# Editing a nanobody against a Pseudonocardia sulfurtransferase

The target is a rhodanese-related sulfurtransferase from Pseudonocardia.

Target sequence: MLNARATLLSPAEAAELVARDEAYLIDIRGAAAREEHGVVPAATVVDRNRLDRTFGRDSAERLDVAADPAKRVIVFCSSERGSGPVAERIARLGYPNVSHIEGGFAGWRAAELPTDAP

Starting nanobody, numbered sequentially rather than by an antibody scheme: QVQLVESGGGLVQAGGSLRLSCAASRRQLNLYTLAWFRQAPGKEREFVAKINWYSGSTTYGDSVKGRFTISRDKGKNTVYLQMDSLKPEDTAVYYCAAQIIISSGYLPSDFEYWGQGTQVTVSS

A model of the two together, with the target as the first chain:
Amino acid sequence: MLNARATLLSPAEAAELVARDEAYLIDIRGAAAREEHGVVPAATVVDRNRLDRTFGRDSAERLDVAADPAKRVIVFCSSERGSGPVAERIARLGYPNVSHIEGGFAGWRAAELPTDAP
Amino acid sequence: QVQLVESGGGLVQAGGSLRLSCAASRRQLNLYTLAWFRQAPGKEREFVAKINWYSGSTTYGDSVKGRFTISRDKGKNTVYLQMDSLKPEDTAVYYCAAQIIISSGYLPSDFEYWGQGTQVTVSS
């Protein structure tokens, strides 16, 4: 097989999984992007520069969204280009079910899914 | 995974008013639409009203438009149905229901989560 890539979900697919408690939704955008374009109220903000601390299986700083490594984690950035590598880094930390969103935040907003304005 | 509990049903005279409440157990309802349905004896469940939890956008069934108002209180995680100008024909068990916002439609089959219902009886 060529390089395995994290599963790319449509915004609608991601929203359904999150609504059913089948996945956590993770916003890895920086504060500037959130201040400029708004937030996704269903998402938890995670610092993409501290993934080892947030998701590391032995980390004392591991967040609740990372408590069950079998549960799907869905990450998004401003676009899918930025979120793909992050999703793969989280998978290498022991999370076999990581996905990201087609079009990232822009796709989520274009699908008219809930966002809070800045 | 959404638990819904209705309250506020009872007996009321024709022309009167009643307010139903539906408390939802899930704290994040931003990906849901909540609705009221009703079922009179011997009839199928009928769509009454729905509200998109996030946007507050509402839709009403033709038989209640202008008389009933659906609303929500995000702080109390509760949906309300204010029923005014009640008629004997409004007598039914009223059900709270929820659907994920990517679903659309007004049929009972479009809604995944249901409360147990509350009886409303309108006497003439």

None of these binders has been made or assayed, so every structure and every effect on binding is a computed prediction.

## Y54→R/E112→R

What happens when the binder takes arginine at both position 54 in CDR2 and position 112 in CDR3?

Result: A large predicted loss, so the starting sequence remains the working design.

Binder Y54 lies against target P41, P114 and T115, and hydrogen-bonds to the T115 backbone and to D116. Binder E112 forms a salt bridge with target R20. The mutant cannot be placed reliably on the target. Losing the ring and putting a positive charge near R20 could each contribute.

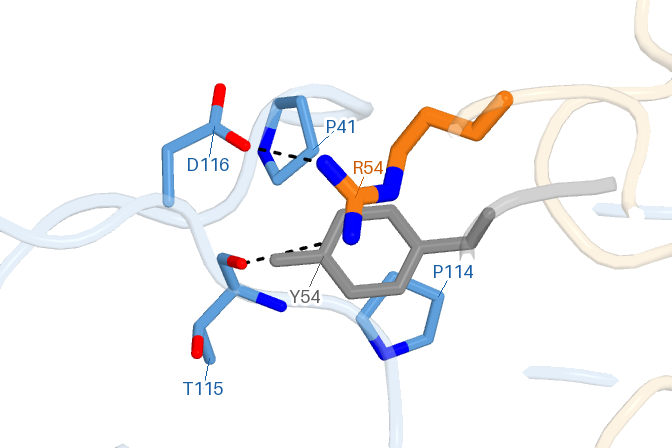
Y54→R near target P41, P114, T115 and D116, with the old side chain in gray, the new one in orange and target residues in blue. The close-ups each come from a single predicted structure, whose polar contacts are dashed; the description keeps to bonds found in a majority of the models.

## Y32→S/Y113→R

How does the binder fare with serine for a CDR1 tyrosine and arginine for a CDR3 tyrosine?

Result: It underperforms badly in silico, and neither edit is kept.

Binder Y32 rests on target A19 and hydrogen-bonds to its backbone, while binder Y113 only grazes target R20. The mutant has no dependable binding geometry. Serine is probably too short to cover A19, and the new arginine may be unwelcome beside R20.

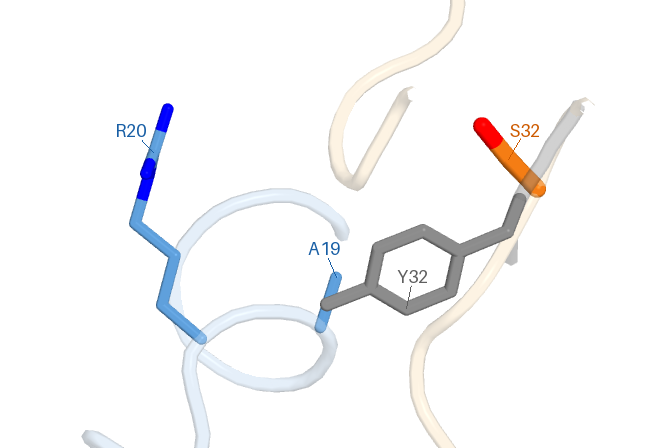
Y32→S with target A19 and R20, shown with the mutant superimposed on the earlier design's pose.

## Q28→N/I100→L

Do two conservative swaps, a shorter amide in CDR1 and an isomer of isoleucine in CDR3, make a difference?

Result: Predicted affinity falls sharply, and the working design stands.

Binder I100 sits against A19 and R20 on a target helix, whereas binder Q28 just brushes target P41. The mutant's position is too uncertain to read new contacts from. Leucine branches farther from the backbone than isoleucine and may fit the helix less well, though this pair alone cannot assign the blame.

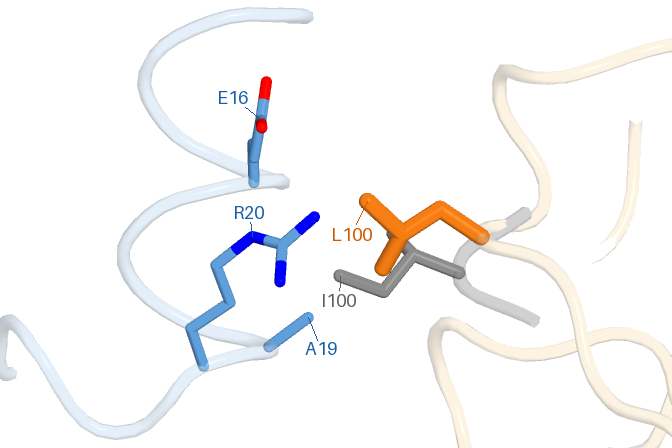
I100→L beside target E16, A19 and R20.

## L31→W/Y113→D

What comes of tryptophan at CDR1 position 31 together with aspartate at CDR3 position 113?

Result: The pair is predicted to impair binding severely and is dropped.

Binder L31 nestles among target V18, A19, A42, W108 and P114, a hydrophobic patch well suited to leucine. No convincing complex emerges for the mutant, perhaps because tryptophan is too bulky there. Aspartate might seem a match for target R20, which binder Y113 skims, but any benefit is hidden in this pairing.

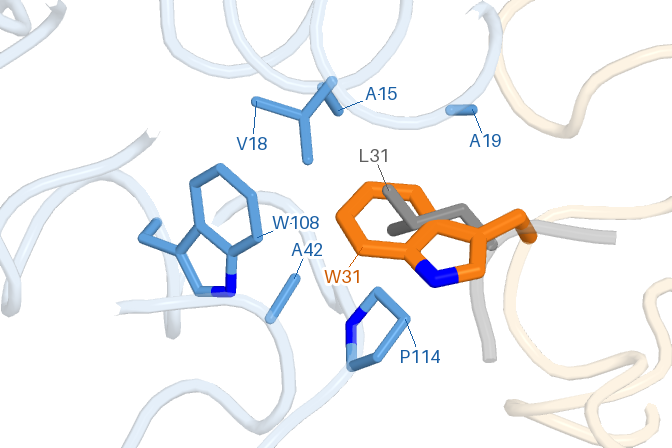
L31→W among target A15, V18, A19, A42, W108 and P114.

## Q28→N/S55→D

What does asparagine at position 28 do when its partner edit is an aspartate in CDR2?

Result: Predicted binding is essentially unchanged, and the working design stays as it is.

Binder residue 28 trades a glancing contact with target P41 for one with A42. Binder residue 55 makes no lasting contact as either serine or aspartate. Binder R26 loses its hydrogen bond to the target A19 backbone, with no evident net cost. Since Q28→N appears tolerated here, I100→L becomes the likelier cause of the earlier loss.

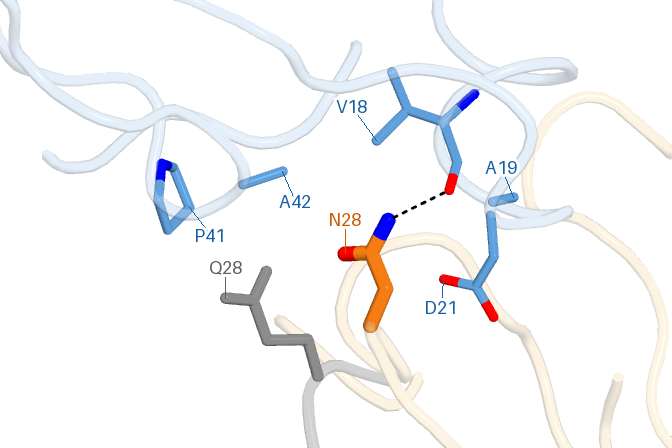
Q28→N with target V18, A19, D21, P41 and A42.

## Y32→F/I102→T

What if CDR1 gives up a hydroxyl at position 32 while CDR3 acquires one at position 102?

Result: The mutant outperforms the working design in silico and takes its place.

Binder F32 still covers target A19, although it cannot make tyrosine's hydrogen bond. Binder T102 keeps isoleucine's contacts with target A12 and E16 and adds a hydrogen bond to E16. Threonine retains a branched shape while offering the carboxylate a polar partner. That is a plausible source of the gain, although neither edit is tested alone.

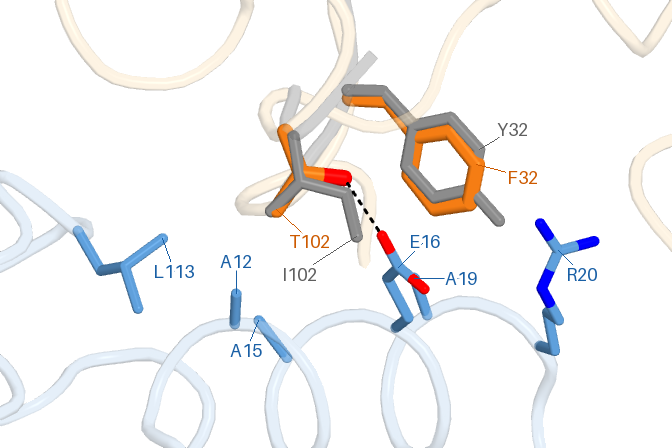
I102→T and Y32→F with target A12, A15, E16, A19, R20 and L113.

## Y54→N/I100→Y

How does the design respond to losing a tyrosine in CDR2 and gaining one in CDR3?

Result: Predicted affinity falls steeply, so both edits are discarded.

In the working design, binder Y54 touches target P41, P114, T115 and D116, with hydrogen bonds to the last two. N54 retains only the P114 contact, probably for lack of reach. Binder Y100 meets target A19 and R20 as isoleucine does, but the salt bridge from binder E112 to R20 disappears, possibly disturbed by the larger ring.

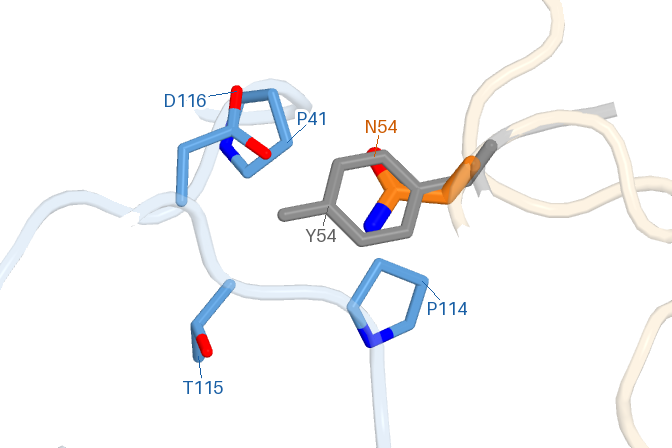
Y54→N near target P41, P114, T115 and D116.

## Q28→N/T102→L

What is the effect of leucine at CDR3 position 102 alongside asparagine at CDR1 position 28?

Result: The predicted loss is large, and the binder keeps Q28 and T102.

Binder L102 touches target A12 and L113, giving up both threonine's contact with E16 and its hydrogen bond. Binder N28 gains a hydrogen bond to the target P41 backbone, which does not compensate. With Q28→N apparently harmless earlier, suspicion falls on leucine, which has no polar group to offer E16.

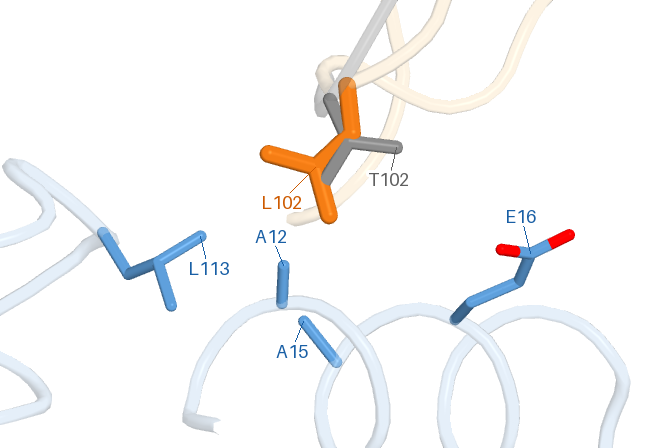
T102→L with target A12, A15, E16 and L113.

## N30→D/T102→Y

How do aspartate at CDR1 position 30 and tyrosine at CDR3 position 102 compare with the residues they replace?

Result: They underperform by a wide margin in silico and are set aside.

Binder D30 leans on target P41 just as asparagine does. Binder Y102, like leucine, contacts target A12 and L113 and lets go of E16, while binder Y54 loses its hydrogen bond to the target D116 backbone. Simply having a hydroxyl at 102 seems insufficient, since tyrosine holds it much farther out than threonine.

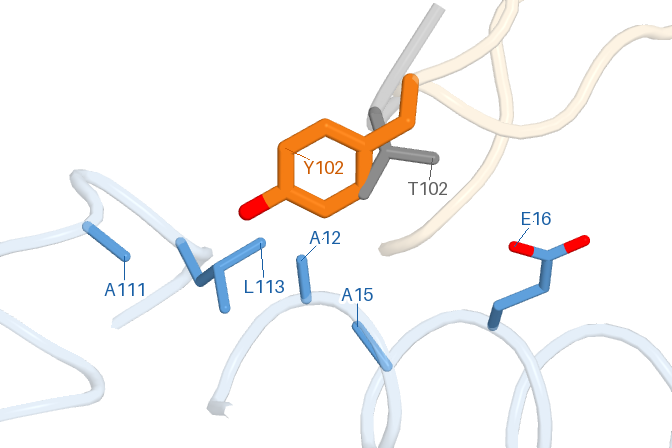
T102→Y with target A12, A15, E16, A111 and L113.

## N30→M/S57→T

What follows from methionine at CDR1 position 30 and threonine at CDR2 position 57?

Result: Predicted affinity rises, and both edits join the working design.

Binder M30 takes over asparagine's contact with target P41, and binder residue 57 has no stable contact before or after. Methionine's nonpolar chain may suit the proline ring better than an amide. The contacts do not really explain the gain, however: binder L31 loses touch with target A15, and binder Y54 loses both target P41 and its hydrogen bond to the D116 backbone.

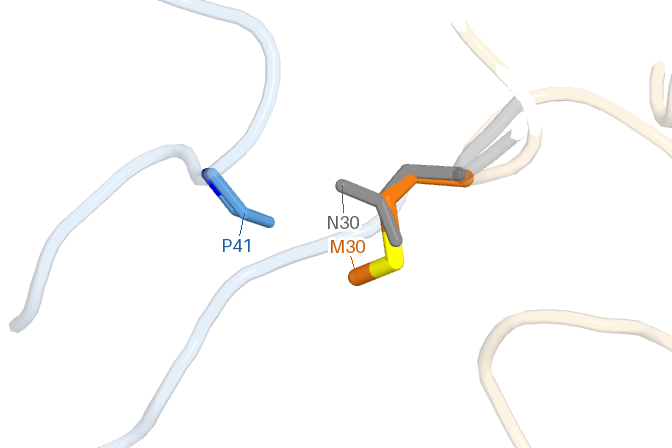
N30→M next to target P41.

## I100→P/E112→D

What happens when CDR3 receives a proline at position 100 and a shorter acid at position 112?

Result: The combination is predicted to impair binding and is not carried forward.

Binder D112 preserves the salt bridge to target R20. Binder P100 still meets target A19 and R20 but lacks isoleucine's contact with E16. Binder T102 also parts from E16, hydrogen bond included, and binder Y54 no longer rests against target T115, although binder M30 now reaches target P114. Proline's constrained backbone may reshape CDR3 enough to pull T102 out of place.

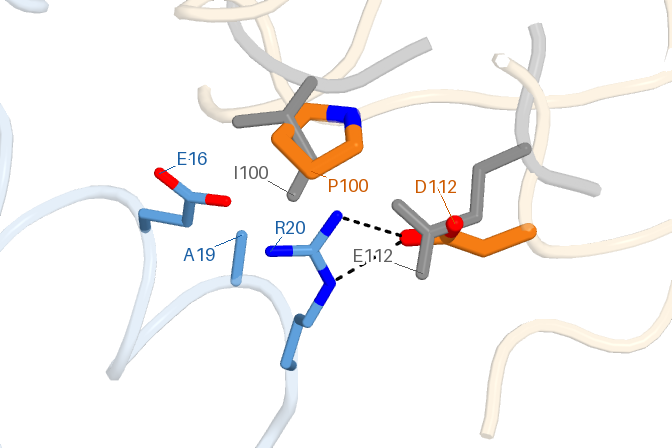
I100→P and E112→D with target E16, A19 and R20.

## R27→E/E112→F

How does a charge reversal in CDR1 combine with an aromatic ring at CDR3 position 112?

Result: This is a predicted loss, leaving the working design unchanged.

Binder residue 27 has no persistent target contact with either charge. Binder F112 lies against target R20 but cannot form glutamate's salt bridge. Once again, binder T102 loses its hold on target E16, and binder Y54 its close fit against target T115. The missing charge pair is a reasonable suspect, though these other shifts may matter too.

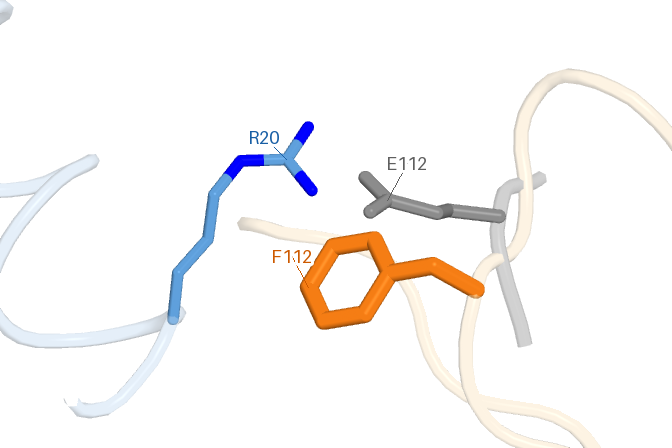
E112→F beside target R20.

## L31→Y/Y54→D

What do tyrosine at CDR1 position 31 and aspartate at CDR2 position 54 do together?

Result: The mutant underperforms in silico, so L31 and Y54 stay.

Binder Y31 occupies the hydrophobic patch, exchanging target A42 for A15 and hydrogen-bonding to the P41 backbone. Binder D54 keeps target P114 but loses both the contact and the hydrogen bond with T115. Elsewhere, binder M30 gains target P114, and the backbone of binder Q1 loses a hydrogen bond to target D21. The patch can apparently accommodate a ring, so the cost may lie with the short side chain at 54, echoing Y54→N.

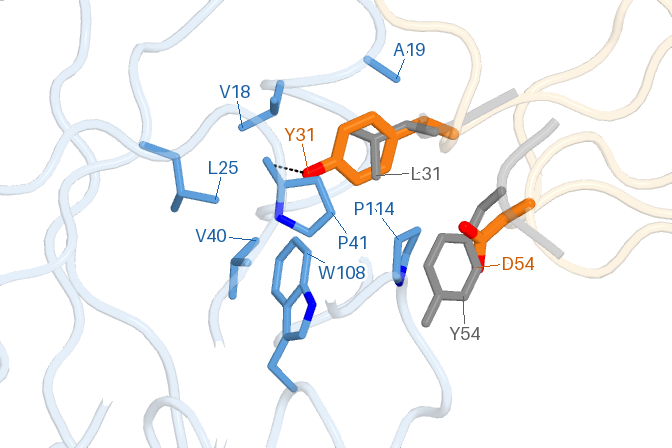
L31→Y and Y54→D with target V18, A19, L25, V40, P41, W108 and P114.

## Q28→F/L107→I

What changes with phenylalanine at CDR1 position 28 and isoleucine at CDR3 position 107?

Result: The pair is predicted to improve binding, and the working design adopts both edits.

Where binder Q28 only skims target A42, F28 settles against V18 and A42. Binder M30 also reaches target P114, while the hydrogen bond between the binder Q1 backbone and target D21 is lost. Binder residue 107 makes no sustained contact in either form. Fuller coverage of the hydrophobic patch is the likeliest explanation, though an indirect contribution from I107 remains possible.

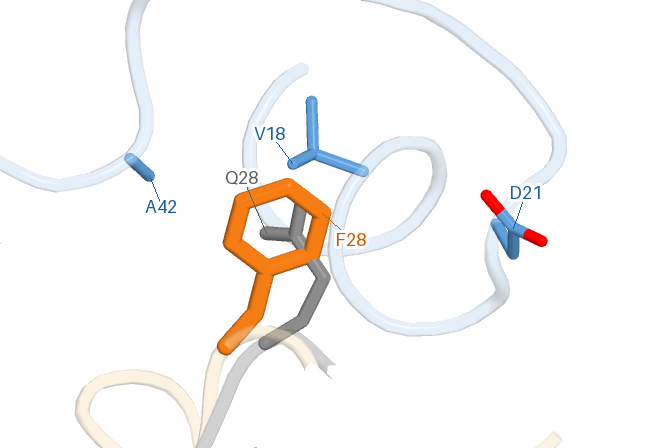
Q28→F with target V18, D21 and A42.

## R27→Y/T102→K

How does the binder do with tyrosine at CDR1 position 27 and lysine at CDR3 position 102?

Result: Predicted affinity falls heavily, and neither edit is retained.

Binder R27 makes only passing contact with target D21, while binder T102 sits against target A12 and hydrogen-bonds to E16. Lysine could in principle pair with that glutamate, but the mutant yields no trustworthy arrangement on the target. As with leucine and tyrosine, the side chain may be the wrong shape for this spot.

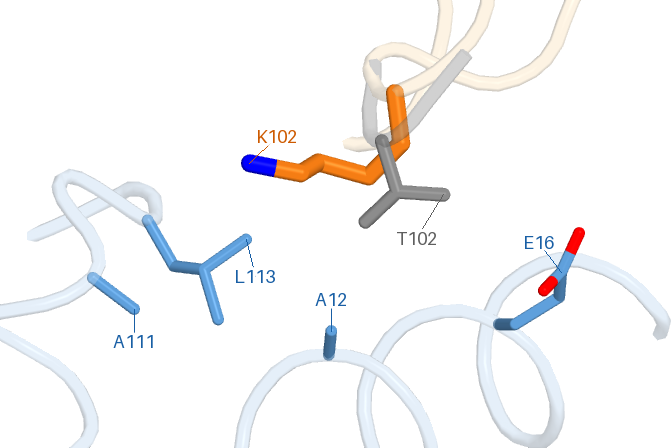
T102→K with target A12, E16, A111 and L113.

## The design with Q28→F/N30→M/Y32→F/S57→T/I102→T/L107→I

The best design overall carries these six edits and far outperforms the starting nanobody in silico, with a confidently predicted interface.

Final sequence: QVQLVESGGGLVQAGGSLRLSCAASRRFLMLFTLAWFRQAPGKEREFVAKINWYSGTTTYGDSVKGRFTISRDKGKNTVYLQMDSLKPEDTAVYYCAAQIITSSGYIPSDFEYWGQGTQVTVSS

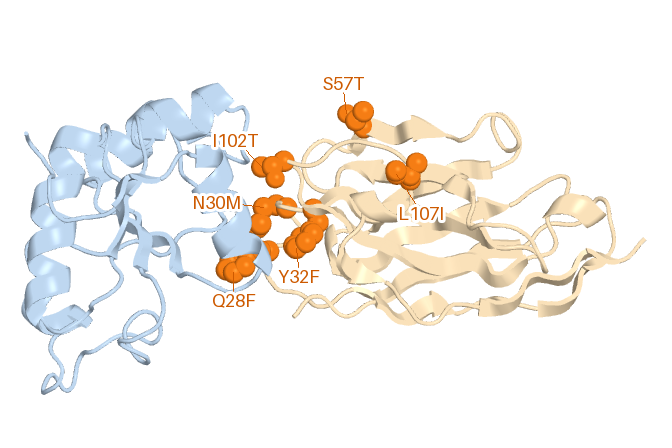
The whole final complex, with the target in pale blue, the binder in pale orange and the side chains that differ from the start as orange spheres.

## What this target wants from a binder

Because the edits come in pairs, preferences at single positions are inferences. In CDR1, the predictions favor nonpolar side chains: binder F28 on target V18 and A42, binder M30 on target P41 and P114, and binder F32 on target A19. Binder L31 fills the patch formed by target V18, A19, W108 and P114. In CDR2, they favor tyrosine at 54, which can rest on target P114 while hydrogen-bonding to the T115 backbone.

In CDR3, the favored pattern mixes shape and polarity. Binder I100 lies along target E16, A19 and R20, and the unedited binder I101 covers target L113 and P114. A compact threonine at 102 hydrogen-bonds to target E16, and an acid at 112 pairs with target R20.

The predictions argue against tryptophan at binder position 31, serine at 32, and arginine or short polar residues at 54. They also discourage replacing isoleucine at 100, putting leucine, tyrosine or lysine at 102, and giving up the negative charge at 112.